Engineer: The target is a YbaK/aminoacyl-tRNA synthetase-associated domain-containing protein from Hyphomicrobiales: MIFTSNELLAFLKDHGILAKTYEHPPVHTVEESRELRGDIPGVHTKNLFLRDAKRNFYLVVTGESTKINLKSLGPKIGANGKLSFAAPDALNDVLGIQPGSVSLLAAINDADKRATVVIDEALLAENPINCHPLTNTRTTSLSKDDILAFLTATGHALHYFSSSSDGGPET

The starting design is an 83-residue minibinder: SDEEEEELRREYRRLKRAYRRFRRAERRGASERTLYRLGRRLVRAYVNALEALINEPDLLKDFEYAAGQAIEAIRAYRRRQRQ

The two are predicted to dock like this:
């Protein structure tokens, strides 16, 4: 089942998640995005839809400016072999969205829990955390408690990693 | 490694070229068949370049949006070919 943005916002409300959602025009350039983000408090997210060598899918959520190295990330999240980005067809099949609106909130479309949701601990220390609600013309501001409630409602277990330490060989 | 970084730079240059061609075609009102062909090239180049974009949040956002538009053009054209 594929949720619309309005159905997602209703889902949040029905589960007691009273998050503020901002409307804005679609952006076509980086400069347009920066102008709109200056008015929205909180940290914007970077959302990576990845797969490993065994075709397990991961939705990895970090702060927009957080530096990520896929080689060091793989061991931190328990990936089987090399991580790579999943193709847009897989993104649509698993999360019901296209590039440009990938966010944590797309987990609502993953009824079979095909994606492992992984969030950077540093991001969860921020408040609020800004995510697209299934469209790039809206931004929904969430607390950590809102994110936990959301994932409980979708039935996804929350996994963590720490971007502050590299995943080099430990043993 | 130096080889991996060179490959990422090549993938990024291919993406930039594919993006410019698609955007130019859009602005000029190119045919749906042309947008389909260029859109397929843009999506392929986008996927190949994602690792090069991972730590460039402004570029990642811009190319994600462009890839989404290209996918819609591909799907619209394919639906009409089935009629």
């Amino acid at each position: 089942m594929i949720f619309t943005s309005n159905e997602l916002l209703a889902f949040l409300k029905d589960h007691g998640i009273l998050a503020k959602t901002y409307e804005h025009p679609p952006v076509h350039t980086v400069e347009e995005s920066r102008e709109l983000r200056g008015d929205i408090p909180g940290v914007h997210t970077k959302n990576l839809f990845l797969r490993d060598a065994k075709r397990n899918f991961y939705l990895v959520v970090t702060g927009e400016s957080t530096k990520i190295n896929l080689k060091s990330l793989g061991p931190k999240i328990g990936a089987n072999g090399k991580l790579s980005f999943a193709a847009p067809d897989a993104l649509n099949d698993v999360l019901g969205i296209q590039p440009g609106s990938v966010s944590l909130l797309a987990a609502i479309n993953d009824a079979d829990k095909r994606a492992t949701v992984v969030i950077d601990e540093a991001l969860l220390a921020e408040n609020p955390i800004n995510c697209h609600p299934l469209t790039n013309t809206r931004t929904t501001s969430l607390s950590k408690d809102d994110i936990l409630a959301f994932l409980t409602a979708t039935g996804h277990a929350l996994h963590y990693f720490s971007s502050s330490s590299d995943g080099g060989p430990e043993t | 490694s130096d080889e991996e970084e060179e490959e990422l730079r090549r993938e990024y240059r291919r993406l930039k070229r594919a993006y410019r061609r698609f955007r130019r075609a859009e602005r000029r009102g190119a045919s749906e068949r042309t947008l389909y062909r260029l859109g397929r090239r843009l999506v392929r180049a986008y996927v190949n370049a994602l690792e090069a974009l991972i730590n460039e949040p402004d570029l990642l956002k811009d190319f994600e949006y462009a890839a989404g538009q290209a996918i819609e053009a591909i799907r619209a054209y394919r639906r009409r070919q089935r009629q």

How does it sit?

Analyst: Mainly on its second and third helices and the loop between them. In that loop, binder I54 packs against target L48, I68, L70 and F85, while binder N55 hydrogen-bonds to the backbone of target I68. Binder V47 and I71 meet target P88, and binder Y65 reaches target H28. All structures and effects here come from computer prediction, and none is measured.

Engineer: What does the binder mutation Y65F do?

Analyst: Predicted binding is essentially unchanged. The ring still packs on target H28 but loses its hydrogen bond there and its contact with target N136, suggesting the hydroxyl adds little. We keep the starting design.

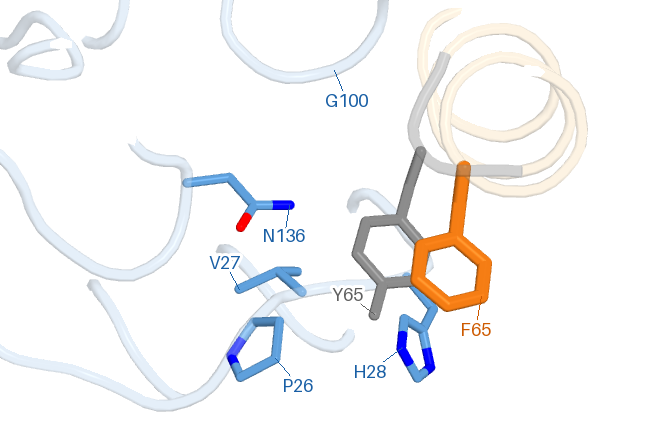
Binder Y65F near target H28 and N136, with the old side chain gray, the new one orange and target residues blue. Dashes in these pictures mark polar contacts in a single prediction; the text goes by what most predictions agree on, which may be fewer bonds.

Engineer: And N55W with G68H?

Analyst: Predicted binding is much weaker, with no reliable placement of the binder. Tryptophan lacks the amide binder N55 offers to target I68, and histidine adds bulk where binder G68 grazes target Q98 and P99. Either could be responsible.

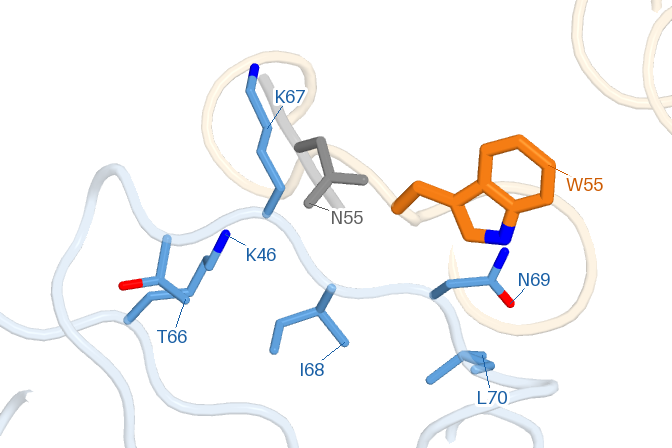
Binder N55W, overlaid on the earlier pose, near target K67 and I68.

Engineer: How about I54A with E64Q?

Analyst: This mutant has stronger predicted binding and becomes the current lead. Binder A54 only brushes target L70 and F85, while Q64 still packs on target P99, now without a charge. The binder shifts, bringing its R23, Y46 and L50 against target H28, P88 and A87 respectively, though its N55 loses the hydrogen bond. A smaller residue may let the helices settle differently, but neither mutation is tested alone.

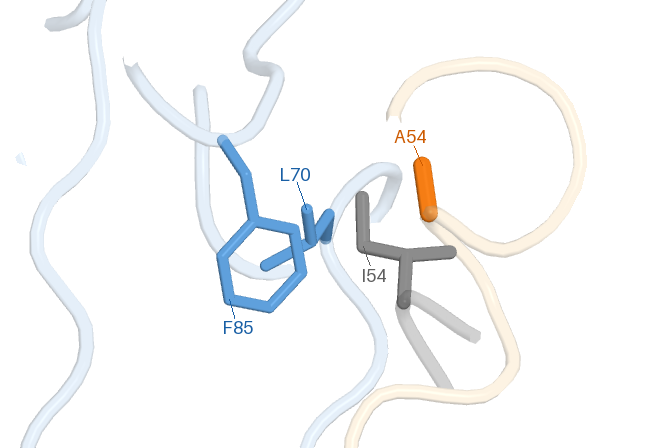
Binder I54A near target L70 and F85, with the old binder laid onto the new pose.

Engineer: What about N55W, D62N, Q64V and G68I?

Analyst: They leave predicted binding far weaker and the pose uncertain. In the current lead, binder N55 rests on target K71, D62 hydrogen-bonds to the backbone of target V30, and Q64 packs on target P99. Filling the space at binder G68 may crowd that proline, but four changes obscure the cause.

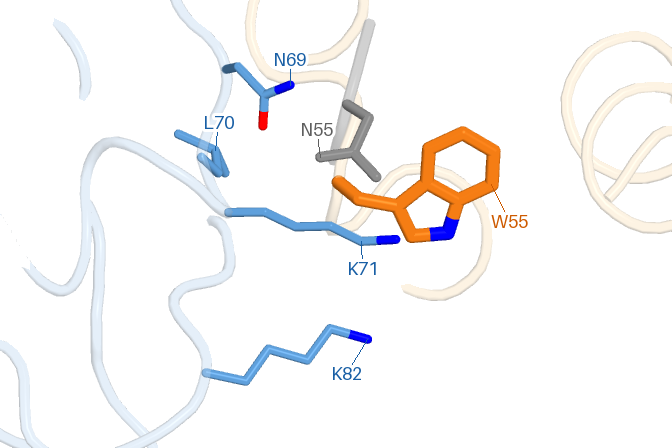
Binder N55W, overlaid on the earlier pose, near target L70 and K71.

Engineer: Suppose we combine E51R, N55D, G68F and I71F.

Analyst: Predicted binding becomes much weaker, and no dependable pose emerges. Arginine reverses the charge that pairs binder E51 with target K82. Two aromatic rings also arrive beside target Q98 and P99, where binder I71 already packs. Repulsion and crowding are both plausible.

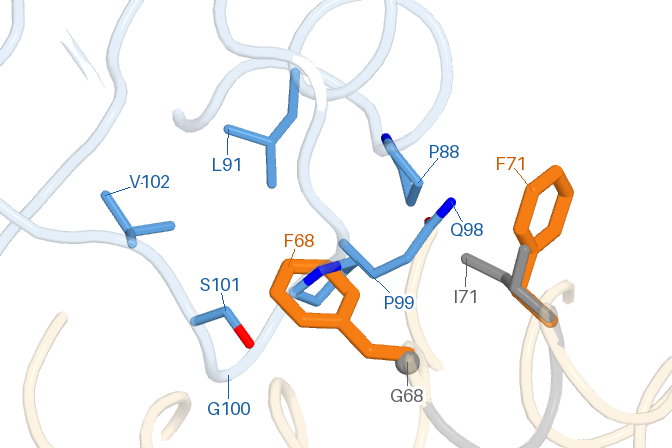
Binder I71F and G68F, overlaid on the earlier pose, near target P88, Q98 and P99.

Engineer: How does V47F with N55S, D58E and R75T fare?

Analyst: Predicted binding is far weaker. Binder F47 reaches target P99 as well as P88, and S55 only skims target I68. Binder E58 trades a salt bridge with target K46 for one with target R34, and T75 loses the hydrogen bond to target N92. The pose shifts, taking binder Y46, L50 and P57 off target P88, A87 and F85. The new contacts apparently cannot repay those losses.

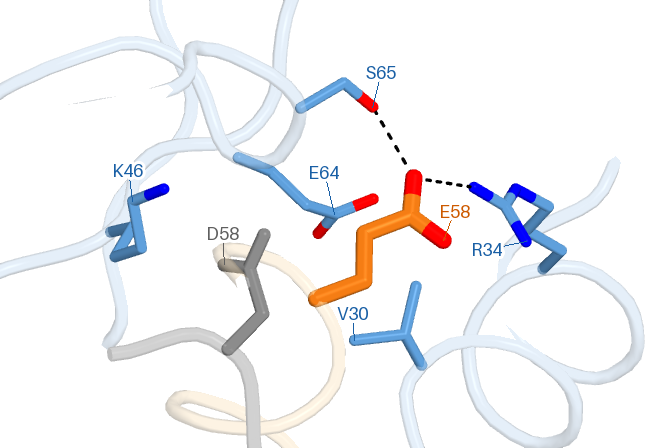
Binder D58E among target V30, R34, K46 and S65.

Engineer: And Y46R, P57W, G68F and E72T?

Analyst: The result is much weaker predicted binding, without a trustworthy pose. Binder Y46 gives up a ring that packs on target P88 and P99, and E72 the carboxylate suited to bonding with target Q98. Tryptophan may overfill the space binder P57 occupies at target F85. Every mutant enlarging binder G68 so far fares badly, though always alongside other mutations.

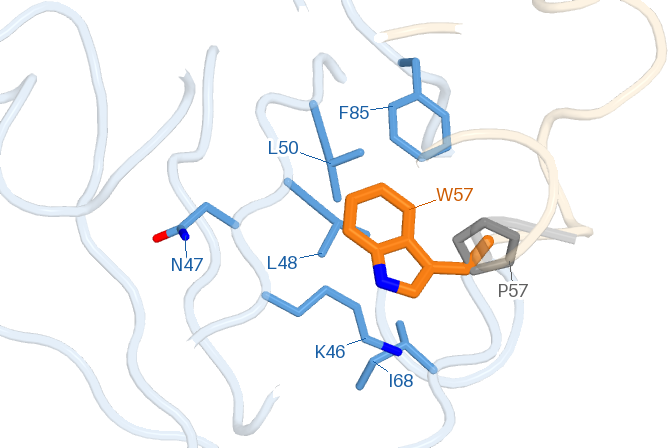
Binder P57W, overlaid on the earlier pose, near target L48, I68 and F85.

Engineer: What happens with R23G, V47I, Q64N and R75I?

Analyst: Predicted binding turns far weaker, and the binder's position is unresolved. Glycine removes the side chain lying on target H28 and may loosen the first helix. Isoleucine cannot replace binder R75's hydrogen bond to target N92. The other two mutations alter packing at target P88 and P99, so the blame cannot be assigned.

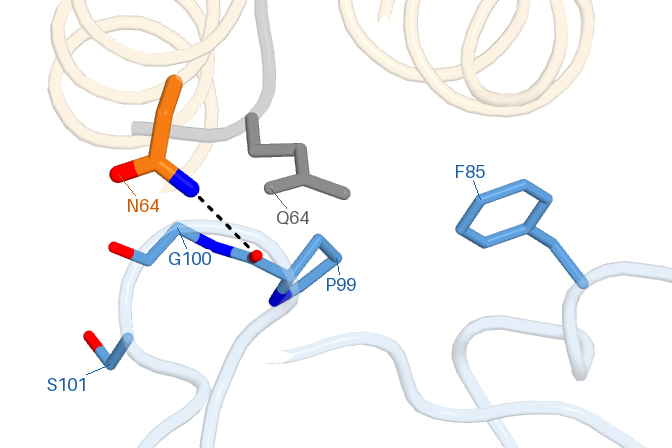
Binder Q64N near target P99 and G100.

Engineer: Does Y65F behave differently in the current lead?

Analyst: No, predicted binding stays about level. Phenylalanine keeps target H28 and N136 and loses target P26. The hydroxyl again looks dispensable, but the lead retains tyrosine.

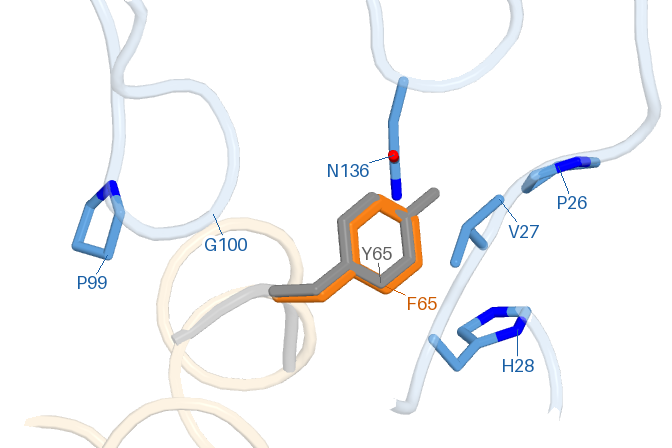
Binder Y65F near target P26, H28 and N136.

Engineer: What do E51D, P57V, L60Y and K61M do together?

Analyst: Predicted binding gets stronger, and all four carry forward. Binder P57 packs only on target F85, whereas valine also reaches target L48, I68 and L70. Binder M61 packs on target V30 and K46, where lysine made little contact, and Y60 adds target L48 to its contact with F85. Binder D51 loses the salt bridge to target K82. Better coverage of the hydrophobic patch is a likely explanation, though individual shares are unknown.

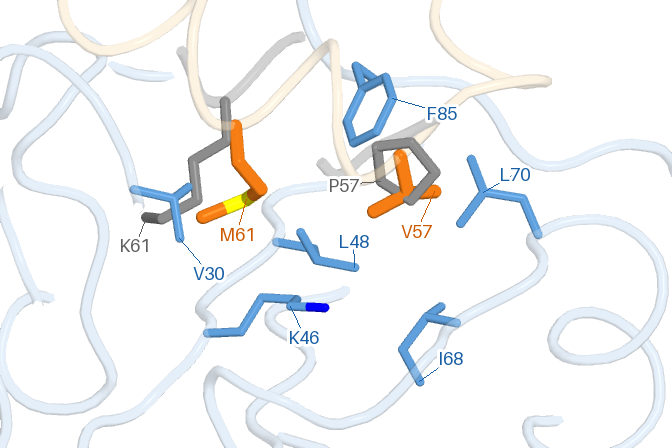
Binder P57V and K61M among target V30, K46, L48, I68, L70 and F85.

Engineer: What if Y60L restores the leucine?

Analyst: That gives stronger predicted binding and a new current lead. Binder L60 keeps target F85 and releases target L48, which binder M61 now reaches. Binder D51 also gains a salt bridge with target R51, although hydrogen bonds to the backbone of target H28 and V30 disappear. Leucine probably leaves its neighbors more room, so the previous gain may have come despite the tyrosine.

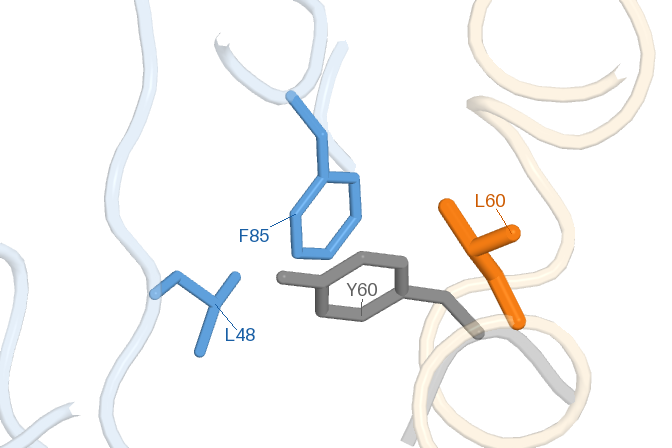
Binder Y60L beside target L48 and F85.

Engineer: How does Q64W fare alone?

Analyst: Predicted binding is much weaker, with no convincing pose. Binder Q64 lies against target P99, and this single change suggests that the loop there cannot accommodate a large, rigid indole.

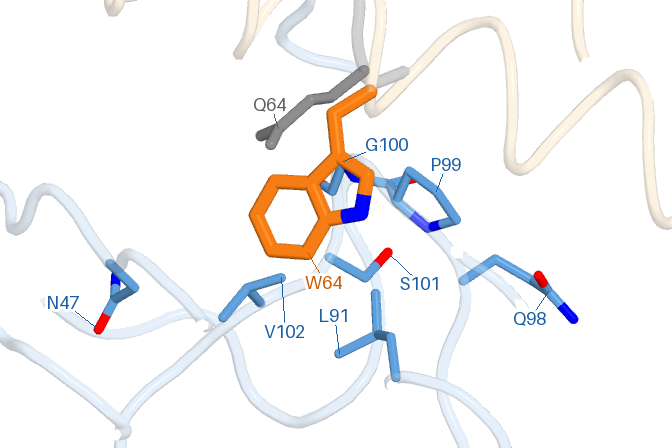
Binder Q64W, overlaid on the earlier pose, near target Q98, P99 and G100.

Engineer: And L50E?

Analyst: It makes predicted binding far weaker. Leucine packs on target A87, while glutamate lies against target F85, probably paying to shed water beside a nonpolar ring. The salt bridge from binder D51 to target R51 also goes, as does binder M61's contact with target F85.

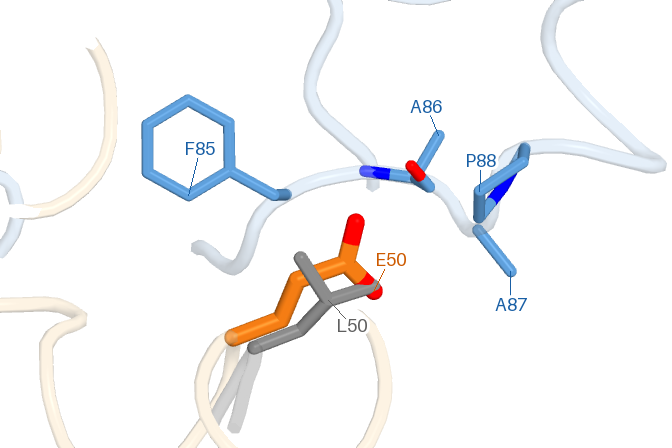
Binder L50E near target F85, A87 and P88.

Engineer: What about E72D?

Analyst: There is no appreciable change in predicted binding. The shorter acid loses the hydrogen bond to target Q98, so that bond seems to matter little, or is offset by a new one between binder D51 and target S84. The lead keeps glutamate.

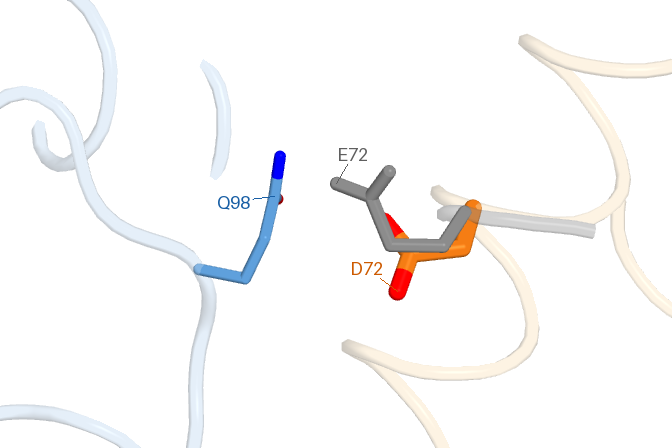
Binder E72D beside target Q98.

Engineer: And A67K together with E72D?

Analyst: Far weaker predicted binding follows, and the pose is undetermined. Since E72D alone is tolerated, A67K is the likely cause. Binder A67 sits just off target P99, where a long, charged side chain may not fit.

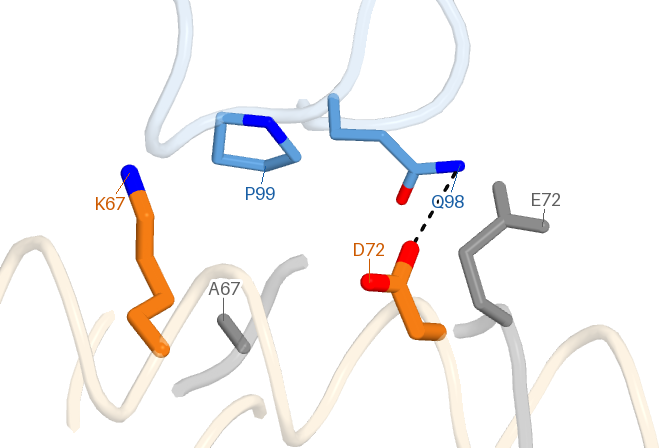
Binder E72D and A67K near target Q98 and P99.

Engineer: What comes of D51E, L60K, A67L and R75A?

Analyst: Predicted binding is much weaker, with no credible placement. Lysine puts charge where binder L60 meets target F85, and leucine adds bulk near target P99. Alanine cannot hydrogen-bond to target N92, and the longer acid may disturb the pairing with target R51. Any of these could contribute.

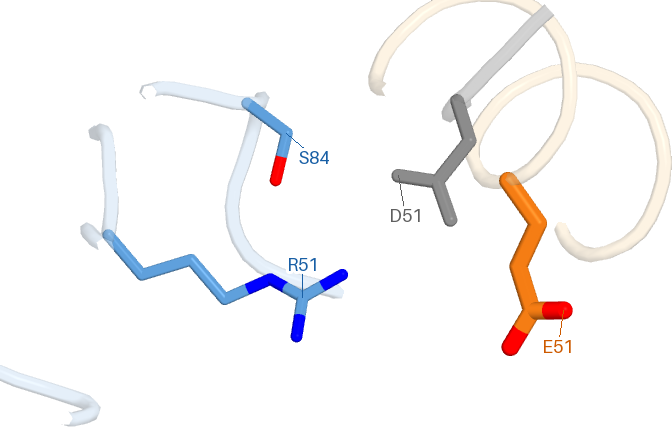
Binder D51E, overlaid on the earlier pose, near target R51 and S84.

Engineer: Which design is best overall?

Analyst: The lead after Y60L, which differs from the start by E51D, I54A, P57V, K61M and E64Q. Its predicted binding is far stronger than the starting design's, and its interface is modelled with confidence: SDEEEEELRREYRRLKRAYRRFRRAERRGASERTLYRLGRRLVRAYVNALDALANEVDLLMDFQYAAGQAIEAIRAYRRRQRQ

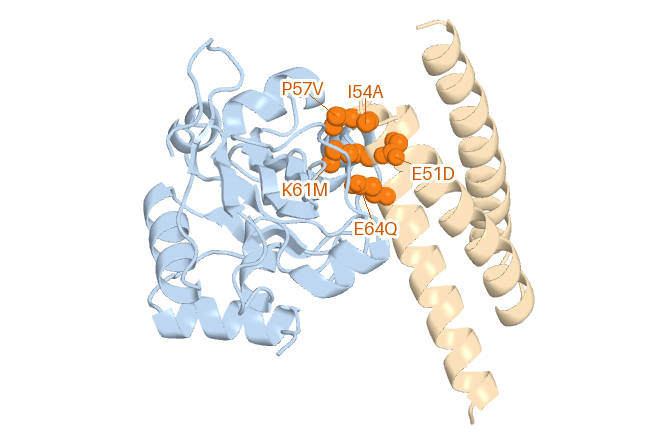
The final complex, with the target pale blue, the binder pale orange and side chains that differ from the start as orange spheres.

Engineer: So what does this target want from a binder?

Analyst: The predictions favor medium-sized nonpolar side chains over target L48, L70, F85 and A87, supplied by binder L50, V57, L60 and M61, with alanine nearby at binder position 54. Binder Y46, V47 and I71 cover target P88, and either tyrosine or phenylalanine at binder position 65 suits target H28. Around this core, binder D51 pairs with target R51, binder D58 with target K46 and K67, and binder R75 with target N92, though none of these is tested alone.

Near target P99, the predictions favor glutamine at binder position 64 and small residues at 67 and 68, with the evidence for 68 coming only from combined mutations. They argue against bulk beside that proline, against tyrosine in place of binder L60, and against an acid in place of binder L50.